Designing a minibinder against a VRR-NUC domain-containing protein

The target is a VRR-NUC domain-containing protein from unclassified Caudoviricetes.

Target sequence: MKFNKDIPVFGDASFRGDCKKEDLEAMDFYSWLKFNYPEHADFYIHPKAEGKRTYGQVNYEKRTGGIPTSTPDGLIMHSIPFCVELKRKDHTKSKWQDGQKDKLIGLSKRGCFVGVALGADGMKEAFLKWLEIINHQ

Starting binder sequence: QKTLDEILEEIKEAVERKDASSAKDGFFYLYVYLLFNDPPAKLTPEIARALQEAYRAARKGESTEEKLDKIIRMLKEAE

The two are predicted to dock like this:
Amino acid sequence: MKFNKDIPVFGDASFRGDCKKEDLEAMDFYSWLKFNYPEHADFYIHPKAEGKRTYGQVNYEKRTGGIPTSTPDGLIMHSIPFCVELKRKDHTKSKWQDGQKDKLIGLSKRGCFVGVALGADGMKEAFLKWLEIINHQ
Amino acid sequence: QKTLDEILEEIKEAVERKDASSAKDGFFYLYVYLLFNDPPAKLTPEIARALQEAYRAARKGESTEEKLDKIIRMLKEAE
């Protein structure tokens, strides 16, 4: 991937090799989060995977083109929202989706915690950094 | 695009019919709506916490009528 200077990168950008697909990395992160930080895990939302069957979310997606398709996979509901895109551990096997960079930059300007995380370990690093920030509030 | 009033009415209807799952999704939808709309001043820390509390309660299958009323009052005061 081509990184953006305004979007923090979490994880090891030098890693190369065989690695899990993003969905499996997301499952690893969520399992770790549920075990270690269950209070925050309750607010961890995967708009693509969860709520797709509900009237409000499905209808909003269809009518507005809006929130779930461009929402980062790592959204945690909070007063300082956690908005981190999860990518593969080897970033050369991933690409930016259309509009992802611009959305993250916009969320950063709104005071959200943003970034791109390389694998589950990158996502853990991002979460722990966010946790440090919200605990000094 | 749905208006804020339409979003709130959908949550109210879900709460009135005791559909906790739909209410849960409605509170999440409201949170994301406020986050992505300009200006973001409407998603204050206080409103974000109120939405978290309502979302968690609805996720547990609890009544959220009072929590919804509180959120509506807070949104009106933020206008």

Every structure and change in binding described here is a computed prediction, not a measurement.

Step 1 makes three substitutions in the starting binder: p.Phe28Leu and p.Val32Ala in helix 2, and p.Ala48Ile in helix 3. Binder Phe28 rests against target Ile45, Leu75 and Met77, binder Val32 against target Ile67, and binder Ala48 against target Ser79. Modelling the set suggests much poorer binding, so the starting design remains the running best. Binder Ile48 adds target His78, but binder Leu28 keeps only target Ile45. Shrinking two neighboring side chains may leave this hydrophobic surface poorly covered.

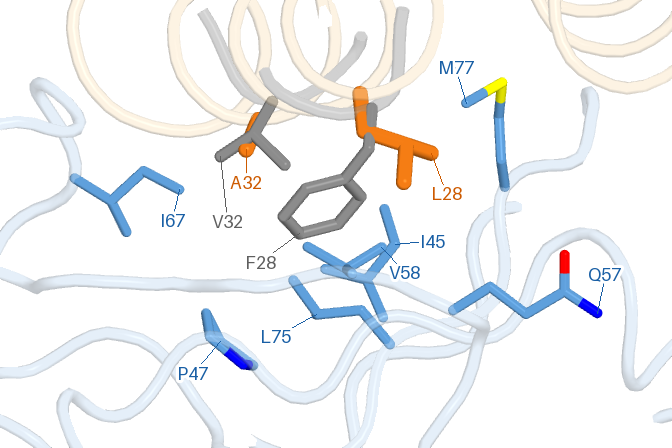
Substitutions p.Phe28Leu and p.Val32Ala near target Ile45, Ile67, Leu75 and Met77, with old side chains gray, new ones orange and target residues blue. Throughout, dashed lines are the polar contacts of just the one model drawn; a bond that most other predictions lack is treated as absent in the text.

Step 2 tries p.Lys2Glu, p.Glu10Leu and p.Tyr33Phe. Binder Lys2, in the opening loop, grazes target Arg63 and Thr64, binder Tyr33 grazes target Ile67, and binder Glu10 in helix 1 has no regular partner. Taken together, these appear to disfavor predicted binding. The leucine meets target Tyr60 and Arg63, while the other two positions lose their light contacts. The new packing apparently does not offset the other changes.

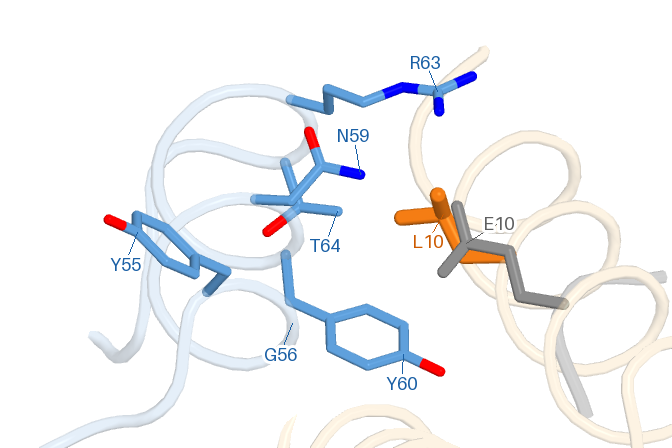
Substitution p.Glu10Leu near target Tyr60 and Arg63.

Step 3 combines p.Ser21Gln, p.Phe28Asp and p.Ala48Leu. Binder Ser21 has no lasting contact, binder Phe28 covers target Ile45, Leu75 and Met77, and binder Ala48 meets target Ser79. The modelled interaction benefits, and all three substitutions enter the running best. Binder Leu48 spans target His78 and Ser79, binder Asp28 touches only target Ile45, and binder Gln21 stays free. Nearby, binder Tyr31, Val32 and Phe36 gain target Ile45, Thr71 and Pro72, respectively. Leucine's longer reach and the repacking of helix 2 may both help, though no substitution is tested alone.

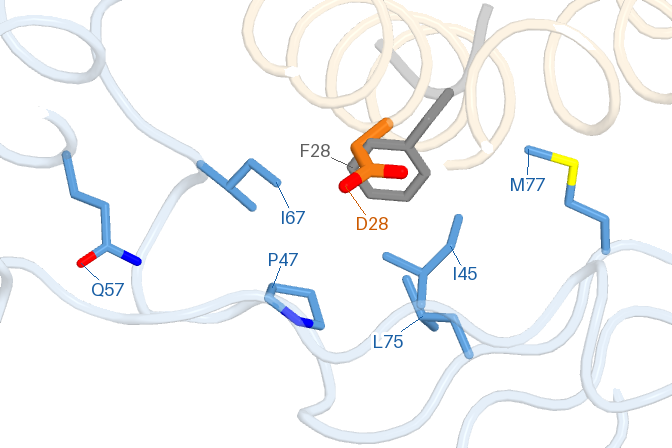
Substitution p.Phe28Asp near target Ile45, Leu75 and Met77.

Step 4 introduces p.Lys2Asn and p.Leu48Gln. The lysine brushes target Thr64 and Gly65, and the leucine lies against target His78 and Ser79. Modelling this pair suggests much poorer binding. The binder shifts, its Asn2 has no partner, and its Gln48 touches target His78 and hydrogen-bonds to the backbone of target Ser79. That bond may not repay the cost of taking an amide out of water.

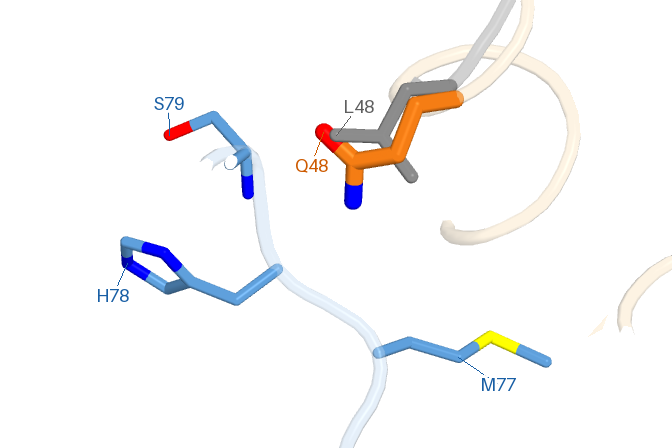
Substitution p.Leu48Gln near target Met77, His78 and Ser79.

Step 5 applies p.Ser22Ala, p.Tyr31Leu and p.Phe36Ile along helix 2. The serine is unengaged, the tyrosine touches target Ile45 and Met77, and the phenylalanine sits among target Thr71, Pro72, Lys103 and Leu107. As a group, these appear to disfavor predicted binding strongly. In a shifted pose, binder Leu31 keeps the tyrosine's partners, while binder Ile36 gains target Pro68 but loses target Pro72, Leu107 and a backbone hydrogen bond to target Arg110. The branched side chains may fit less well than the rings.

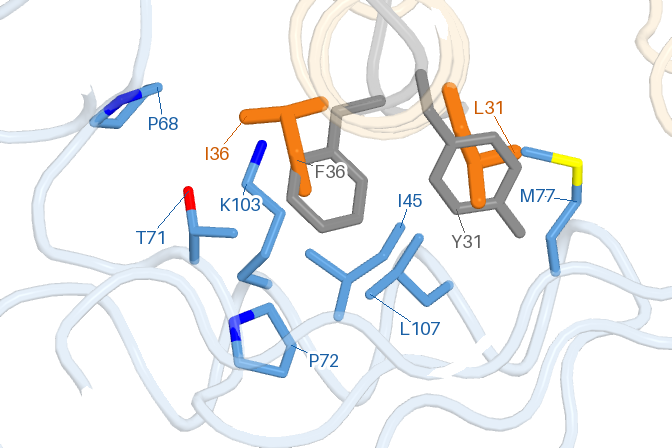
Substitutions p.Phe36Ile and p.Tyr31Leu near target Ile45, Thr71, Met77 and Lys103.

Step 6 brings in p.Glu10Lys, p.Asn37Val and p.Arg59Ala. Binder Glu10 is free, and binder Asn37 skims target Arg110. Binder Arg59, in helix 3, lies on target Asp42 and hydrogen-bonds to target Tyr30 and the backbone of target Tyr44. The predicted interaction suffers badly. The pose changes, alanine keeps none of the arginine's contacts, and the new lysine meets target Tyr60 close to target Arg63. Lost hydrogen bonds and repulsion between positive charges are both plausible causes.

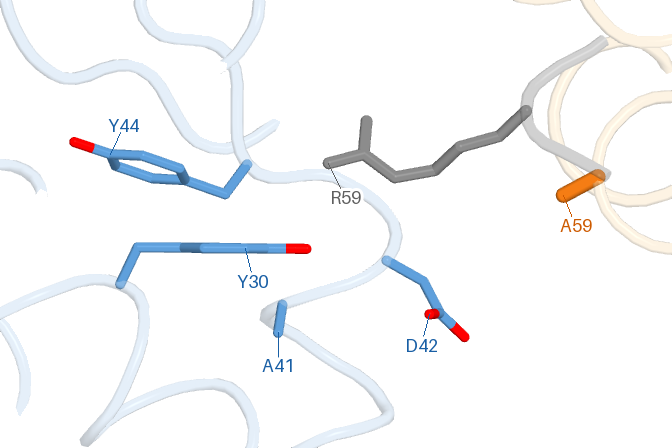
Substitution p.Arg59Ala near target Tyr30, Asp42 and Tyr44.

Step 7 pairs p.Tyr31Trp with p.Leu35Met. The tyrosine contacts target Ile45 and Met77, and the leucine, a turn further along helix 2, contacts target Pro81 and Leu107. The calculation suggests much weaker binding. Binder Trp31 adds target Pro81, but binder Met35 loses target Leu107, and binder Tyr55 loses its hydrogen bond to the target Tyr44 backbone. Flexible methionine may fill leucine's space poorly, although the pair leaves the cause open.

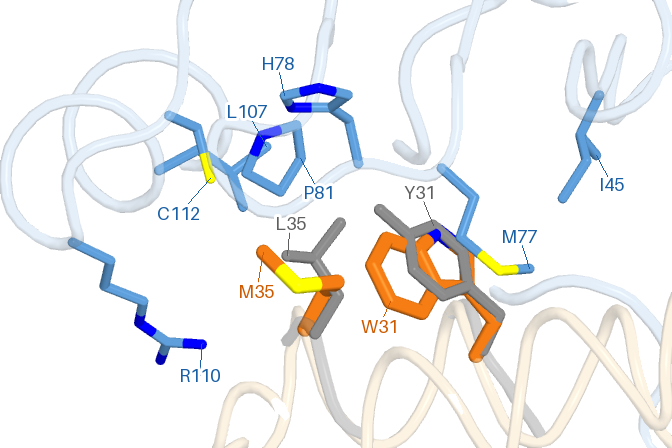
Substitutions p.Leu35Met and p.Tyr31Trp near target Met77, Pro81 and Leu107.

Step 8 tests p.Lys2Phe, p.Asp19Thr and p.Asp25Glu. The lysine lightly touches target Thr64 and Gly65, and neither aspartate has a stable partner. Together, these appear to disfavor binding in the model. The phenylalanine reaches target Lys62 and Gly65, and the glutamate hydrogen-bonds to target Thr54. However, binder Val32 loses target Thr71 and binder Tyr55 loses target Ile45, so gains at the edge may come at the expense of central packing.

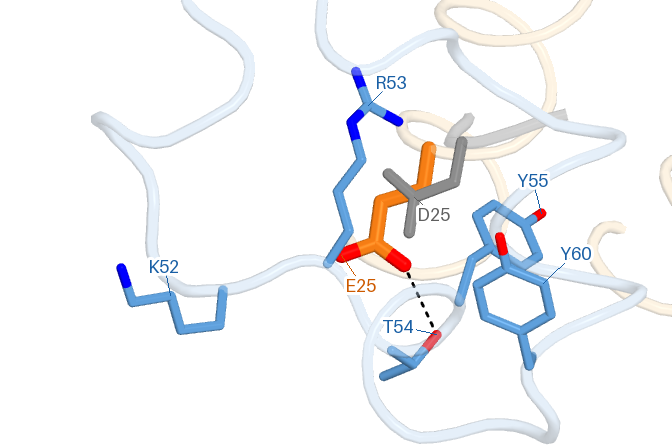
Substitution p.Asp25Glu near target Arg53, Thr54 and Tyr60.

Step 9 changes helix 3 with p.Tyr55Leu and p.Arg56Thr. The tyrosine lies across target Phe43, Ile45 and Met77 and bonds to the target Tyr44 backbone. The arginine leans on target Phe43 and forms a salt bridge with target Asp42. The computed interaction suffers. With the binder repositioned, its Leu55 keeps only target Phe43 and Met77, and its Thr56 scarcely reaches target Phe43. The shorter side chains probably give up more than a new salt bridge from binder Arg59 to target Asp42 restores.

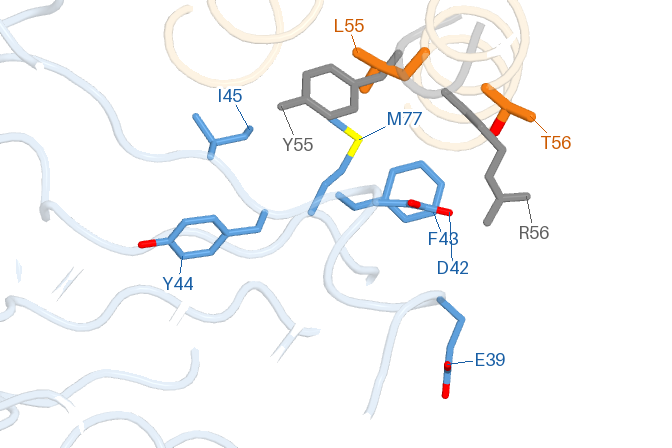
Substitutions p.Tyr55Leu and p.Arg56Thr near target Asp42, Phe43, Ile45 and Met77.

Step 10 makes p.Lys2Asn, p.Asp25Trp and p.Phe36Tyr. The lysine skims target Thr64 and Gly65, the aspartate is free, and the phenylalanine contacts target Thr71, Pro72, Lys103 and Leu107. Modelling suggests far poorer binding. The pose shifts and binder Asn2 is unengaged, yet binder Tyr36 keeps the phenylalanine's partners and binder Trp25 gains target Thr54 and Gln57. These contacts do not explain so large a drop.

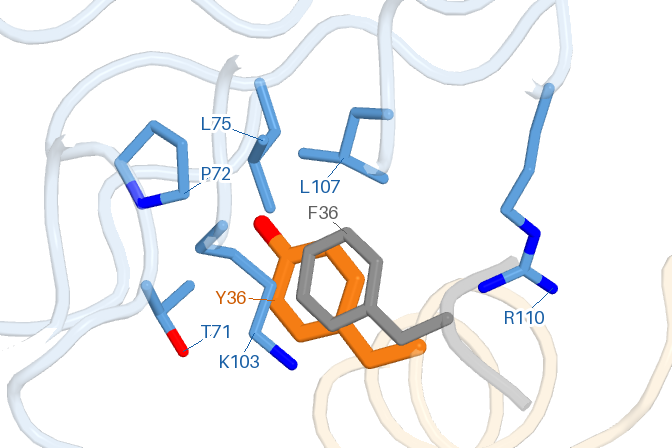
Substitution p.Phe36Tyr near target Thr71, Pro72, Lys103 and Leu107.

Step 11 joins p.Phe36Pro to p.Gln52Leu. Besides packing its ring, binder Phe36 hydrogen-bonds through its backbone to target Arg110, while binder Gln52 in helix 3 lies against target Phe43 and Met77. Taken as a pair, these appear to disfavor predicted binding severely. The variant cannot be placed reliably on the target, so its contacts are unknown. Proline lacks a backbone amide hydrogen and may distort the end of helix 2.

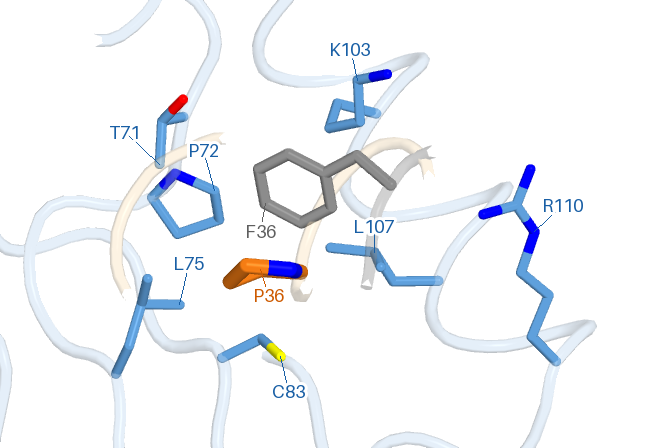
Substitution p.Phe36Pro, with the variant laid onto the earlier design's pose, near target Thr71, Lys103 and Arg110.

Step 12 tries p.Asp25Ser, p.Tyr31Asn and p.Leu48Trp. The aspartate has no regular contact, the tyrosine covers target Ile45 and Met77, and the leucine meets target His78 and Ser79. The modelled interaction suffers greatly. Binder Trp48 extends to target Phe43 and Met77, but the pose moves, binder Asn31 loses target Ile45, and binder Tyr55 loses target Ile45 and Met77. The tryptophan may crowd that tyrosine out while the small, polar asparagine leaves a gap.

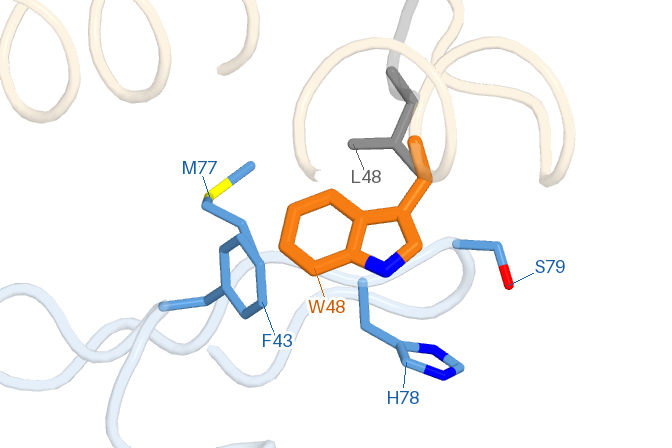
Substitution p.Leu48Trp near target Phe43, Met77, His78 and Ser79.

Step 13 introduces p.Glu10Asp, p.Tyr31Phe and p.Arg59Lys. The glutamate is free, the tyrosine touches target Ile45 and Met77, and the arginine engages target Tyr30, Asp42 and Tyr44. In combination, these appear to disfavor computed binding. In an altered pose, binder Phe31 adds target Leu75 and Pro81, and binder Asp10 and Lys59 form salt bridges with target Arg63 and Asp42, respectively. The arginine's hydrogen bonds disappear, however, and binder Tyr29 leaves target Gly66 and Ile67. Keeping the positive charge may not replace arginine's hydrogen-bonding geometry.

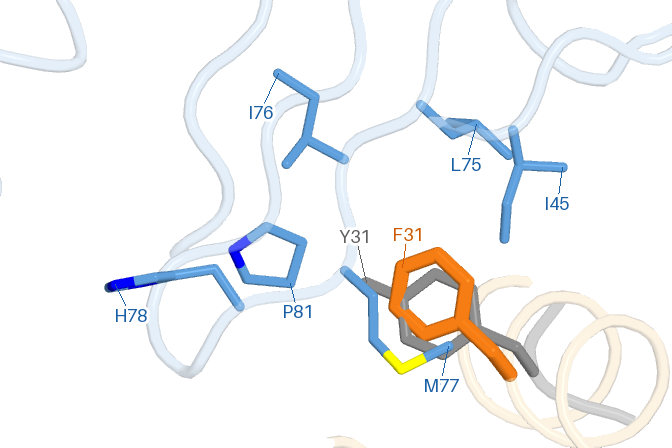
Substitution p.Tyr31Phe near target Ile45, Leu75, Met77 and Pro81.

Step 14 combines p.Lys2Asn, p.Glu10Leu and p.Phe36Ile. The lysine grazes target Thr64 and Gly65, the glutamate lacks a partner, and the phenylalanine meets target Thr71, Pro72, Lys103 and Leu107. The calculation suggests poorer binding. The binder shifts, with its Leu10 on target Tyr60 and Arg63 and its Ile36 again missing target Pro72 and Leu107. Binder Val32, Tyr55 and Arg59 also lose contacts, which may outweigh the gains along helix 1.

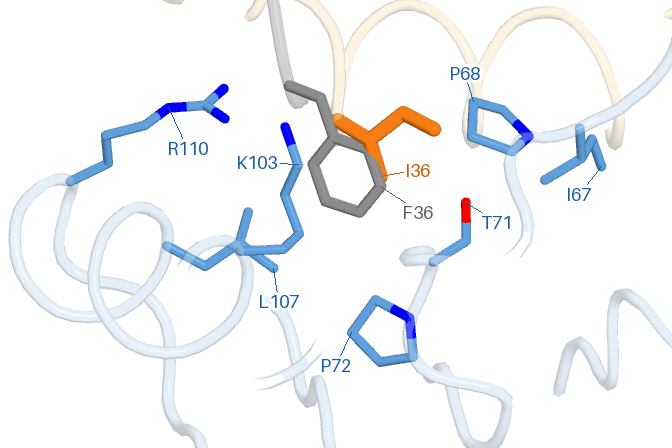
Substitution p.Phe36Ile near target Pro68, Thr71, Lys103 and Leu107.

Step 15 applies p.Lys2Leu, p.Val32Tyr and p.Arg59Val. The lysine brushes target Thr64 and Gly65, the valine rests on target Thr71, and the arginine engages target Tyr30, Asp42 and Tyr44. The predicted interaction suffers heavily. No dependable bound arrangement emerges, so any explanation is tentative. Tyrosine may be too large for binder position 32, and valine cannot make arginine's side-chain hydrogen bonds.

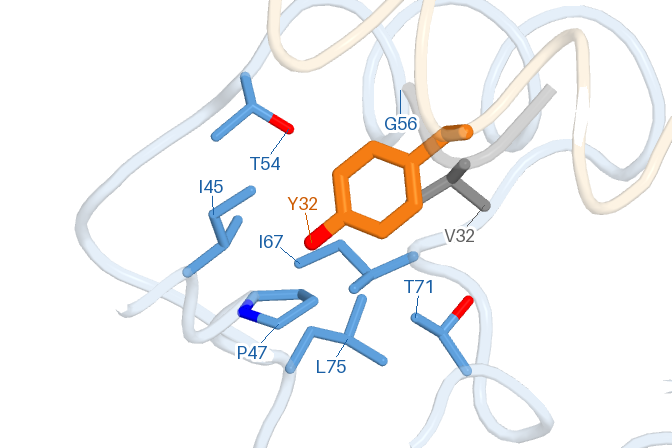
Substitution p.Val32Tyr near target Ile45, Ile67, Thr71 and Leu75.

Step 16 tests p.Glu10Asp, p.Gln52Phe and p.Arg56Trp. The glutamate is unengaged, the glutamine touches target Phe43 and Met77, and the arginine contacts target Asp42 and Phe43. Taken together, these appear to disfavor modelled binding strongly. The pose changes, binder Phe52 lies on target Met77, His78 and Ser79, and binder Trp56 keeps target Phe43 without the salt bridge to target Asp42. Added bulk and the lost charge pair could both contribute.

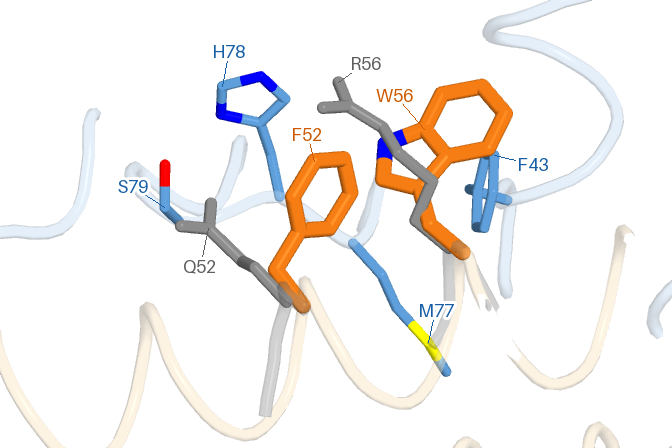
Substitutions p.Gln52Phe and p.Arg56Trp, with the old binder laid onto the new pose, near target Phe43, Met77, His78 and Ser79.

Step 17 pairs p.Tyr31Trp with p.Phe36Glu. The tyrosine contacts target Ile45 and Met77, and the phenylalanine contacts target Thr71, Pro72, Lys103 and Leu107. Modelling the pair suggests better binding, and both substitutions join the running best. Binder Trp31 adds target Pro81. Binder Glu36 hydrogen-bonds to target Thr71, forms a salt bridge with target Lys103 and retains the backbone bond to target Arg110. A carboxylate plausibly satisfies polar groups that the ring could only lie against. The tryptophan makes the same contacts in step 7 with the opposite outcome, so its accompanying substitution seems to matter, but neither change is isolated.

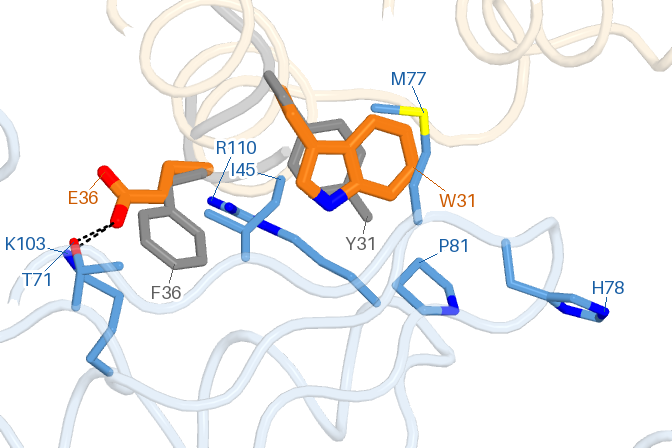
Substitutions p.Phe36Glu and p.Tyr31Trp near target Thr71, Met77, Pro81 and Lys103.

Step 18 makes p.Asp28Phe, p.Pro40Asp and p.Gln52Met. Binder Asp28 touches target Ile45, binder Pro40 sits unengaged in a loop, and binder Gln52 meets target Phe43 and Met77. As a set, these appear to disfavor predicted binding sharply. The restored phenylalanine adds target Leu75 and the methionine adds target His78, while binder Val32 loses target Thr71 and binder Arg59 loses its bond to the target Tyr44 backbone. Extra hydrophobic bulk may disturb the fit, though the contacts hardly account for the size of the effect.

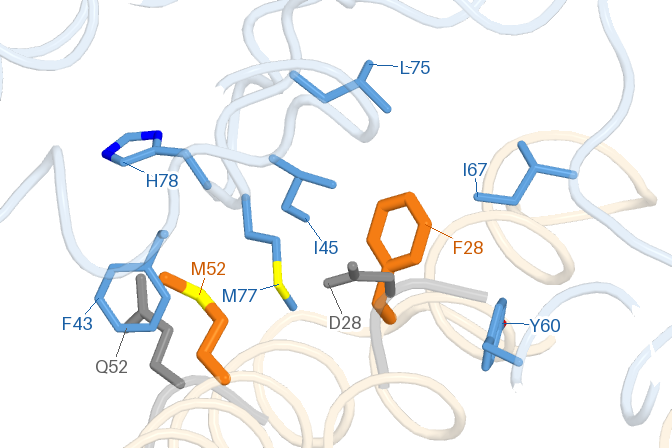
Substitutions p.Gln52Met and p.Asp28Phe near target Phe43, Ile45, Leu75 and Met77.

Step 19 tries p.Arg17Leu and p.Glu36Asp. The arginine, in helix 1, just reaches target Tyr60, and the glutamate engages target Thr71, Lys103 and Arg110. The predicted interaction is essentially unaffected, and the running best stays as it is. Binder Leu17 has no partner, binder Asp36 keeps only the salt bridge to target Lys103, and binder Pro40 gains target Pro81 and Arg110. The charge pair may be what matters most here, or the proline's contacts may offset the lost bonds.

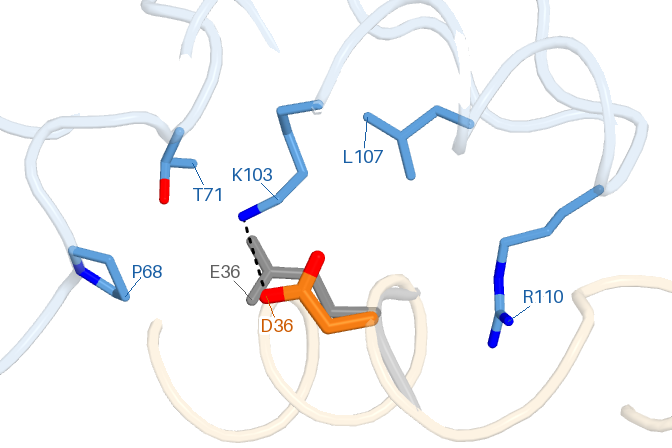
Substitution p.Glu36Asp near target Thr71, Lys103 and Arg110.

The best design overall comes from step 17 and is predicted to bind better than the starting binder, with a confidently modelled interface. It carries p.Ser21Gln, p.Phe28Asp, p.Tyr31Trp, p.Phe36Glu and p.Ala48Leu.

Final binder sequence: QKTLDEILEEIKEAVERKDAQSAKDGFDYLWVYLLENDPPAKLTPEILRALQEAYRAARKGESTEEKLDKIIRMLKEAE

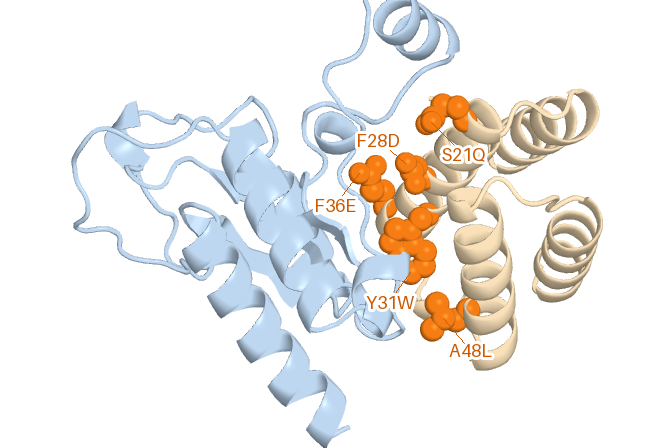
The whole final complex, with the target pale blue, the binder pale orange and side chains that differ from the start as orange spheres.

The predictions favor a binder whose helices 2 and 3 cover the target's hydrophobic surface at Phe43, Ile45, Leu75, Met77 and Pro81. On the binder, that means aromatic rings at positions 31 and 55, leucine at 35 and glutamine at 52. They also favor a compact valine at binder position 32 against target Ile67 and Thr71, and a medium-sized leucine at 48 against target His78 and Ser79. Binder position 28 needs no ring and accepts aspartate.

Around this patch, the predictions favor matched polar groups: an acidic side chain at binder position 36 for target Lys103, arginine at 56 for target Asp42, and arginine at 59 for hydrogen bonds to target Tyr30 and the target Tyr44 backbone.

Because the substitutions come in groups, each preference is an inference. Within that limit, the predictions favor avoiding proline or isoleucine at binder position 36, large rings at 32, 48 and 52, replacement of either arginine, and new peripheral contacts that come at the cost of central packing.